# Edits to a minibinder against a NadR/Ttd14 AAA domain-containing protein

The target was a NadR/Ttd14 AAA domain-containing protein from Prosthecochloris.

Target sequence: MERYSSPQRFILTGGPGSGKSTLLEALRQSGYRCYEEVSRQLIREQMSRGTGILPWENMADFAELAVRSMYRQHEESSDSSGICFFDRGIPDVFGYLGYYGLPVPSHYLTMFDSCSYQPEVFLLPPWKEIFVQDRERPQSYDESEALSLWLKAAYTSLGFNVIELPRCSLQERVELVTSVTG

Starting binder sequence: GLTARDRRHINVYLTMKAVDLVMRGVSEERIRREVDEHVEKLREKFGMSDEDVEEAREELLALVEEYSQ

Predicted complex (target, then binder):
């Protein structure tokens, strides 16, 4: 019987207001499997339940929820082959913990170690002309710039090849990503 | 001794502390003091040798220089 291969998992990262969701949607429309970021749904759930476990109120407990959801998402992707894209990965949580001055628990590294991501990660810098805040993403533009640095540092510290995408058209960004991934 | 996972944890820790020092814009004197404090916390947590501690100190200072650019 012929060949089956593990998925090639590529991460998109960046602070809010970088065009990441728009790029993910364009990649999905081009035929790639895409996994949406876990944080928006988690935030909506915590707000609905009134738990207080929100990034700006209790980042430590929120990080635990996020890491577990990202790990589950990674495991779900293992049932298929080919190129897929993740809107954020577990190292994003390390960057956010750093931004909030919190340590990275050892078991998060254990969970990350059991994941298999491609070494290239695409970092989208914040972009003032398209920047938008909302209740699920209340960070200011300056905070998004700071988060972008922390995210880059987190991925770099884990040995990823961080590819920073230019502030250019959506189609140009898609072409740059697919020229790297195939 | 330090496992591969320990070394990765240490690298993440050092990188996060370097970014913090740079973004706060603290003086060179304070950088040296905080570097020593951070490396001592790693020594305690991982049972690091004197050699490992010196390597971590040198790496943290190099990271601070790198992120300052």
């Amino acid at each position: 019987m012929e060949r089956y291969s593990s998925p090639q998992r590529f991460i998109l990262t960046g602070g809010p207001g970088s065009g990441k969701s728009t790029l993910l949607e364009a990649l999905r429309q081009s035929g790639y499997r895409c996994y949406e970021e876990v944080s928006r749904q988690l935030i909506r759930e915590q707000m609905s339940r009134g738990t207080g476990i929100l990034p700006w109120e209790n980042m430590a407990d929120f990080a635990e929820l996020a890491v577990r959801s990202m790990y589950r998402q990674h495991e779900e992707s293992s049932d298929s082959s080919g190129i897929c894209f993740f809107d954020r990965g577990i190292p994003d949580v390390f960057g956010y913990l750093g931004y909030y001055g919190l340590p990275v628990p050892s078991h998060y590294l254990t969970m990350f170690d059991s994941c298999s991501y491609q070494p290239e990660v695409f970092l989208l810098p914040p972009w003032k002309e398209i920047f938008v805040q909302d209740r699920e993403r209340p960070q200011s533009y300056d905070e998004s710039e700071a988060l972008s640095l922390w995210l880059k540092a987190a991925y770099t510290s884990l040995g990823f090849n961080v590819i920073e995408l230019p502030r250019c058209s959506l189609q140009e960004r898609v072409e740059l990503v697919t020229s790297v991934t195939g | 001794g330090l496992t591969a996972r320990d070394r990765r944890h240490i690298n993440v820790y050092l990188t996060m502390k370097a970014v913090d020092l740079v973004m706060r814009g603290v003086s060179e004197e304070r950088i040296r003091r905080e570097v020593d404090e951070h490396v001592e916390k790693l020594r305690e947590k991982f049972g690091m040798s004197d050699e490992d501690v010196e390597e971590a100190r040198e790496e943290l200072l190099a990271l601070v220089e790198e992120y300052s650019q």

All structures and outcomes below were computed with a structural model, and none was verified by measurement.

## Mutant 1: Met16Ile

Met16, in the binder's first helix, packed against the target's Trp150, Ala153 and Ala154. The Met16Ile substitution was predicted to reduce affinity sharply relative to the starting design. Isoleucine kept Trp150 and touched the target's Gly98 but left both alanines, and the binder's Met23 lost the target's Ala146. A shorter, β-branched side chain probably could not follow this surface as flexible methionine did.

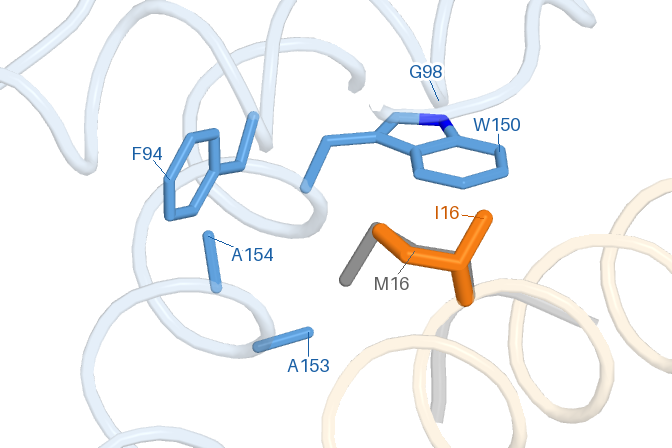
Met16Ile near the target's Gly98, Trp150, Ala153 and Ala154, with the old side chain gray, the new one orange and target residues blue. Dashes in these pictures mark polar contacts in a single prediction; some don't hold up in repeat predictions, and the text doesn't count them.

## Mutant 2: Val19Gly

The binder's Val19, about a turn further along, rested on the target's Leu149 and Trp150. Adding Val19Gly was expected to make binding much weaker. The model could not place this mutant reliably. Glycine offers no side chain for hydrophobic packing and tends to loosen helices, and either effect may have contributed.

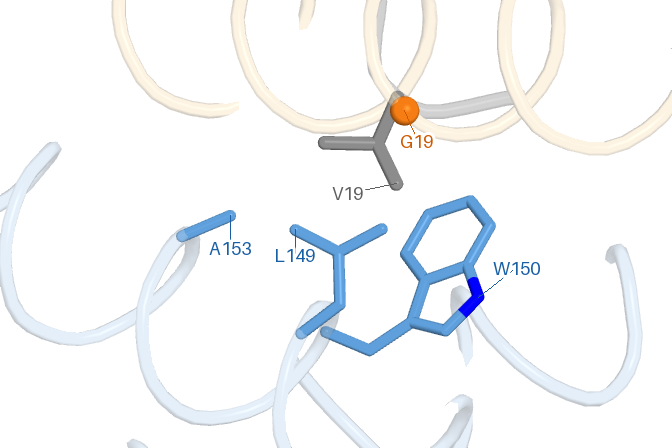
Val19Gly with the target's Leu149, Trp150 and Ala153.

## Mutant 3: Arg32Glu

Arg32, in the binder's second helix, had no consistent contact with the target. With Arg32Glu, predicted engagement was essentially preserved. Glutamate also stayed clear of the target, which probably explained why reversing the charge mattered so little. The edit was not kept.

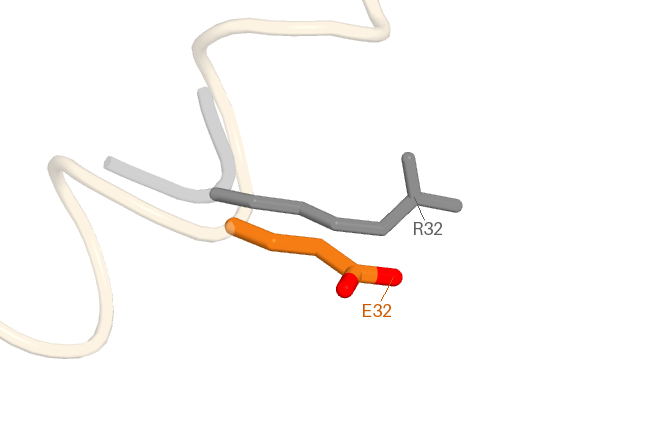
Arg32Glu, with no target residue near enough to draw.

## Mutant 4: Met23Pro

Met23, late in the binder's first helix, lay against the target's Ala146, Leu149 and Trp150. The Met23Pro substitution greatly reduced modelled affinity. Proline made no lasting contact with the target. Besides giving up methionine's nonpolar reach, it lacks the backbone NH needed for helical hydrogen bonding and may have distorted the helix.

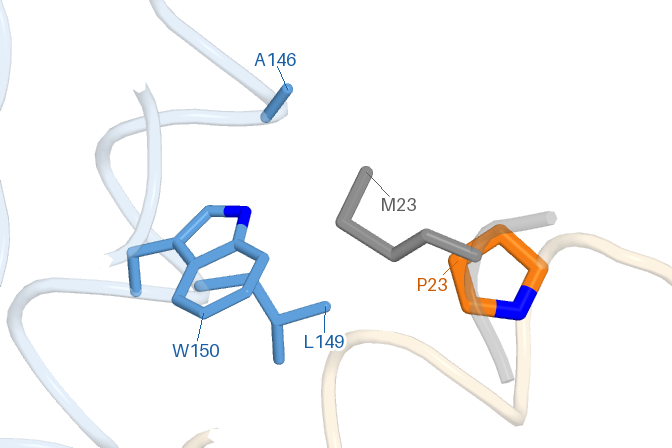
Met23Pro with the target's Ala146, Leu149 and Trp150.

## Mutant 5: Asp20Asn

Asp20, in the binder's first helix, leaned on the target's Trp150. Adding Asp20Asn made little difference to predicted binding. Asparagine, similar in size but neutral, only grazed the tryptophan, suggesting that neither the charge nor a close contact was important here. The starting design remained the best design so far.

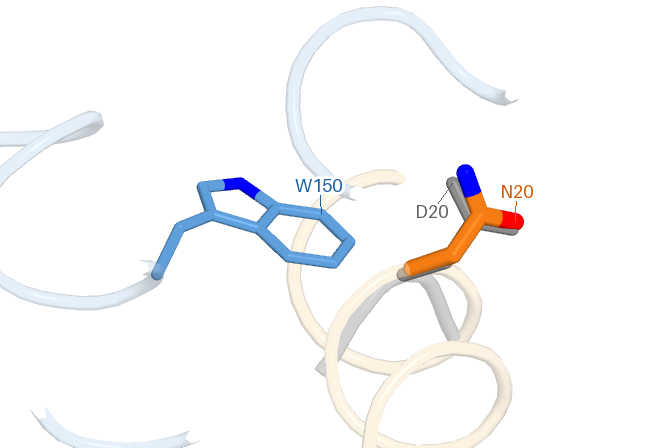
Asp20Asn beside the target's Trp150.

## Mutant 6: Val19Glu

This edit replaced the binder's Val19, which packed on the target's Leu149 and Trp150, with an acid. With Val19Glu, engagement was predicted to be severely impaired. No dependable bound arrangement emerged. A carboxylate pressed against these nonpolar side chains would probably shed water without gaining a charged partner.

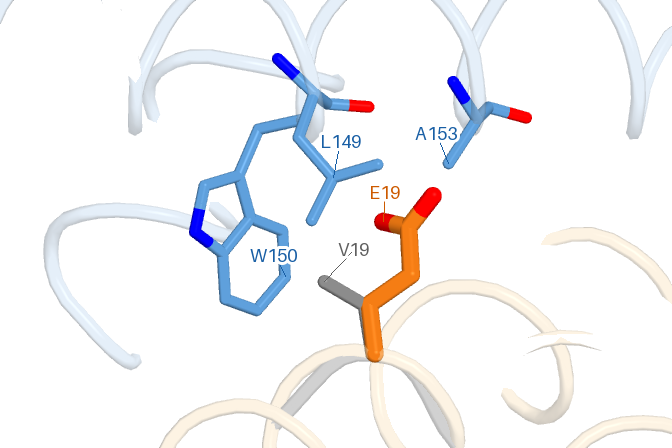
Val19Glu laid onto the earlier design's pose, with the target's Leu149, Trp150 and Ala153.

## Mutant 7: Arg5Asp

Arg5, near the start of the binder's first helix, formed a salt bridge with the target's Asp113. The Arg5Asp substitution lowered computed affinity by a wide margin. The new aspartate sat close to Asp113, so an attraction had likely become a repulsion between negative charges.

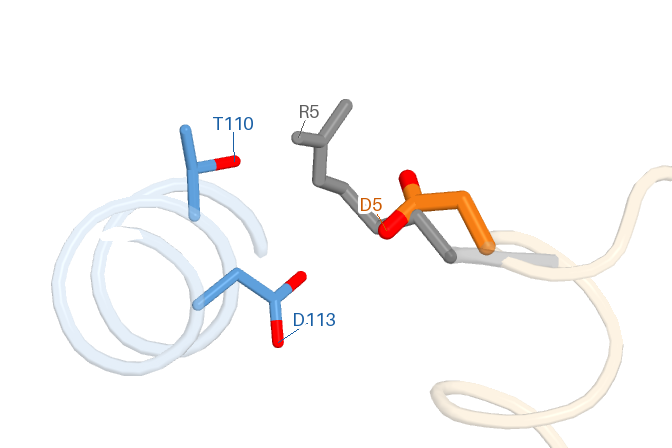
Arg5Asp with the target's Thr110 and Asp113.

## Mutant 8: Asp20Met

Here the binder's Asp20, in contact with the target's Trp150, became a longer, nonpolar residue. Adding Asp20Met was expected to weaken binding considerably. Methionine still packed on Trp150, so the contacts did not explain the loss. The starting design stayed in place.

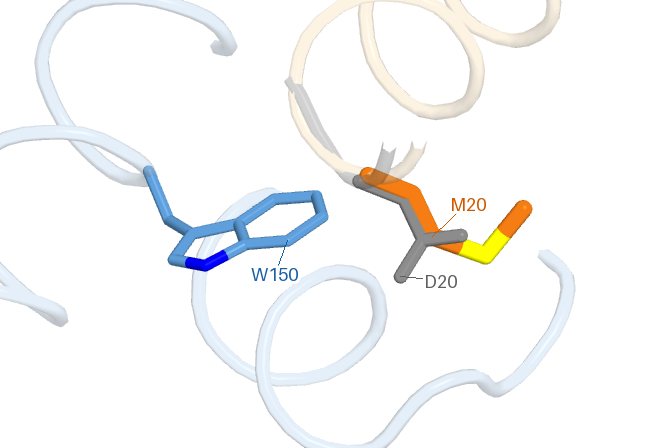
Asp20Met beside the target's Trp150.

## Mutant 9: Val12Ser

Val12, midway along the binder's first helix, touched the target's Leu158. With Val12Ser, modelled engagement was badly impaired. The mutant's position on the target became uncertain. Small, polar serine was probably a poor substitute in a place that called for nonpolar packing.

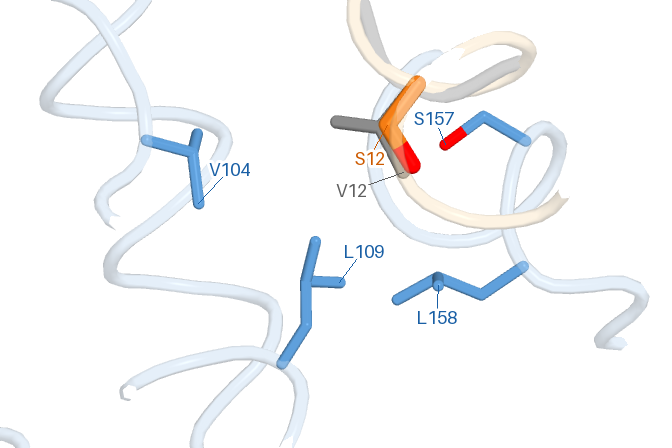
Val12Ser laid onto the earlier design's pose, with the target's Val104, Leu109, Ser157 and Leu158.

## Mutant 10: Arg5Gln

This edit exchanged the binder's Arg5, the salt-bridge partner of the target's Asp113, for a neutral amide. The Arg5Gln substitution enhanced predicted affinity. Glutamine hydrogen-bonded to the target's Thr110 and Asp113 and packed against its Leu109 and Thr110. An amide can engage a carboxylate without the repulsion that aspartate faced, and the closer fit apparently outweighed the lost salt bridge. This mutant became the best design so far, and Gln5 was carried forward.

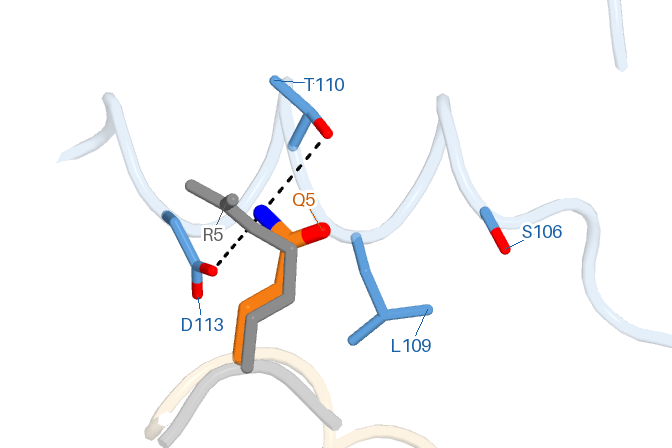
Arg5Gln with the target's Ser106, Leu109, Thr110 and Asp113.

## Mutant 11: Arg8Asn

In the best design so far, Arg8 of the binder's first helix made a salt bridge to the target's Asp113. Adding Arg8Asn was predicted to make binding far weaker. Asparagine packed on the target's Leu158 but did not replace the bridge. The binder's His9 and Asn11 also lost their hydrogen bonds to the target backbone at Val104 and Ser157, respectively. Arginine's charge and reach may have helped seat this stretch of helix.

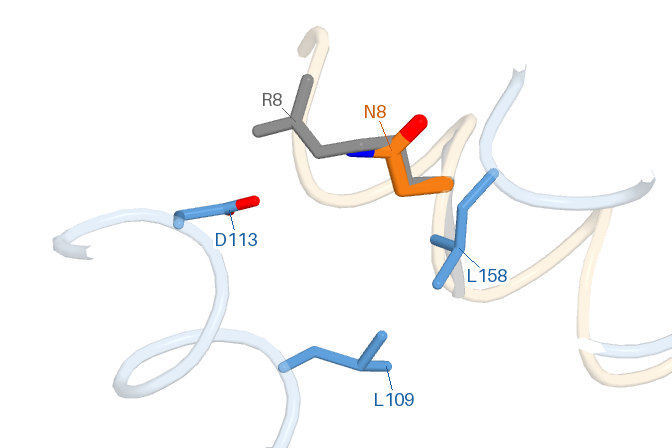
Arg8Asn with the target's Leu109, Asp113 and Leu158.

## Mutant 12: Val19Arg

The binder's Val19, still packed on the target's Leu149 and Trp150, was changed to arginine. With Val19Arg, expected engagement was impaired. Arginine retained both contacts, but Tyr67 in the binder's third helix lost the target's Ala153. Arginine's hydrocarbon stem may have partly imitated valine, while its bulk and charge suited the patch less well. Val19 was retained.

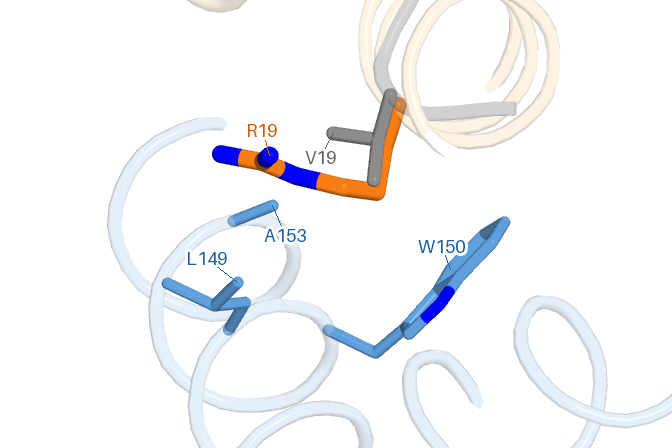
Val19Arg with the target's Leu149, Trp150 and Ala153.

## Mutant 13: Met16Ile

This edit was repeated in the binder carrying Gln5, where Met16 lay on the target's Trp150, Ala153 and Ala154. The Met16Ile substitution again caused a large drop in predicted affinity. Isoleucine touched the target's Gly98 and Trp150 and missed both alanines. The same pattern in both backgrounds suggested that shape mattered here as well as hydrophobicity.

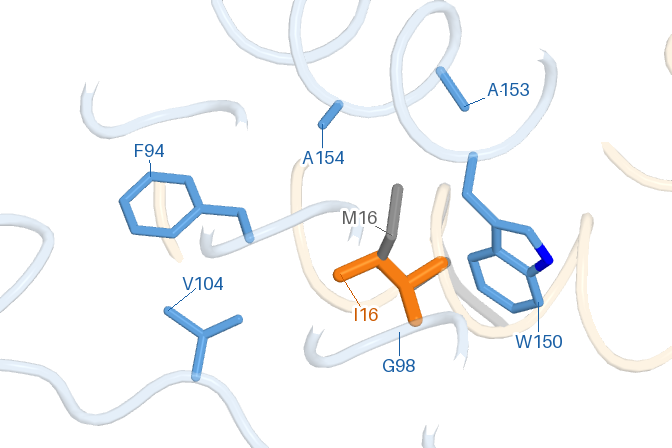
Met16Ile with the target's Phe94, Gly98, Val104, Trp150, Ala153 and Ala154.

## Mutant 14: Asp20Ala

The binder's Asp20, next to the target's Trp150, was trimmed to alanine. Adding Asp20Ala left computed binding about the same. Alanine still met the tryptophan. Taken with the asparagine and methionine mutants, this suggested that the position accepted short side chains regardless of charge, though perhaps not long ones. The edit was not adopted.

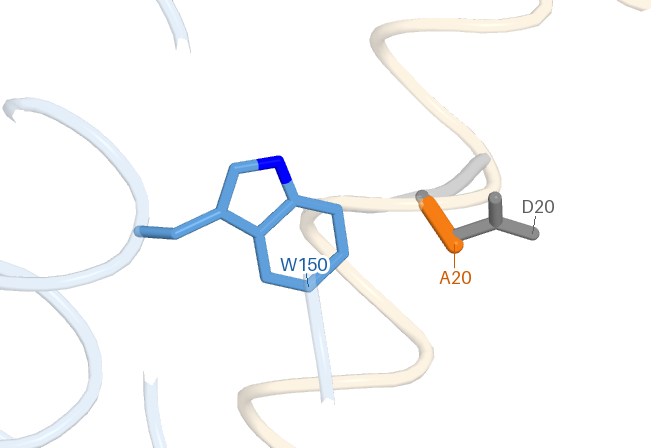
Asp20Ala beside the target's Trp150.

## Mutant 15: Asn11Asp

Asn11, in the binder's first helix, hydrogen-bonded to the backbone of the target's Ser157. With Asn11Asp, engagement was predicted to be strongly impaired. Aspartate only brushed Ser157, and the binder's His9 lost its bond to the backbone of the target's Val104. Asparagine had probably donated a hydrogen bond to a carbonyl oxygen, which a charged carboxylate cannot do despite its similar shape.

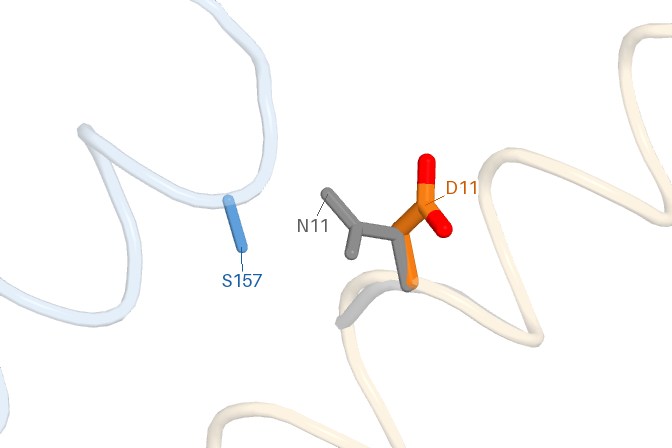
Asn11Asp beside the target's Ser157.

## Mutant 16: Val12Phe

The binder's Val12, which packed on the target's Leu158, was replaced with an aromatic residue. The Val12Phe substitution enhanced modelled affinity over the best design so far. Phenylalanine kept Leu158 and reached the target's Phe94, Val104, Leu109, Ala154 and Ser157. The ring likely filled a mostly nonpolar hollow that valine had only partly occupied, consistent with the loss seen for serine.

Nearby contacts shifted too. The binder's His9 gave up its hydrogen bonds to the target's Ser106 and Val104 backbone and bonded to Asp113, while the binder's Tyr13 took up a bond to that backbone. The binder's Gln5 lost its bond to the target's Thr110 and packed on Asp113. Phe12 was kept.

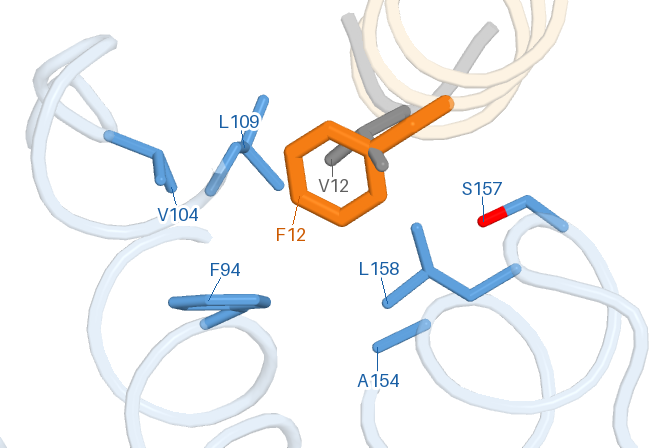
Val12Phe with the target's Phe94, Val104, Leu109, Ala154, Ser157 and Leu158.

## The final design

The best design overall carried Arg5Gln and Val12Phe. It was predicted to bind far better than the starting design, with a confidently modelled interface.

Final binder sequence: GLTAQDRRHINFYLTMKAVDLVMRGVSEERIRREVDEHVEKLREKFGMSDEDVEEAREELLALVEEYSQ

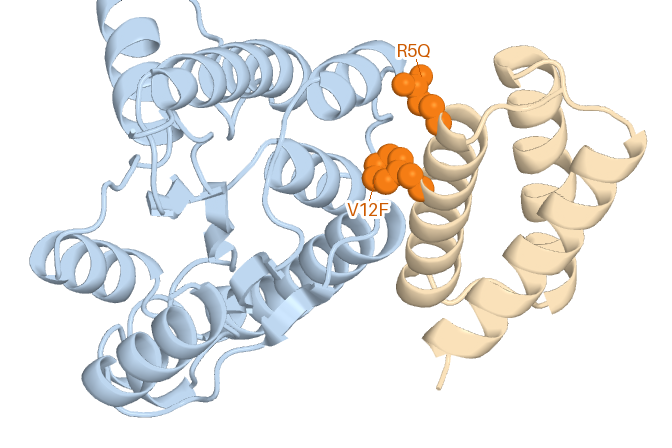
The final complex, with the target pale blue, the binder pale orange and the side chains changed from the start as orange spheres.

## What this target wants from a binder

The predictions favored a helix presenting a nonpolar stripe at binder positions 12, 16, 19 and 23. Position 12 did best with a large aromatic ring among the target's Phe94, Val104, Leu109 and Leu158. Flexible methionine suited position 16, against the target's Trp150 and Ala154. Compact valine at 19 and methionine at 23 covered the target surface from Ala146 to Trp150.

Polar contacts flanked this stripe. The model preferred glutamine at binder position 5, facing the target's Asp113, and asparagine at 11, facing its Ser157 backbone. Arginine was favored over asparagine at 8, although its salt bridge was not among the final design's contacts. The binder's His9, Tyr13, Lys45 (hydrogen-bonded to the target's Ser106) and Tyr67 also touched the target but were never varied. Position 20 tolerated short side chains, and position 32 tolerated a charge reversal.

The predictions argued against aspartate at binder positions 5 and 11, serine at 12, isoleucine at 16, glycine or a charged residue at 19, methionine at 20 and proline at 23.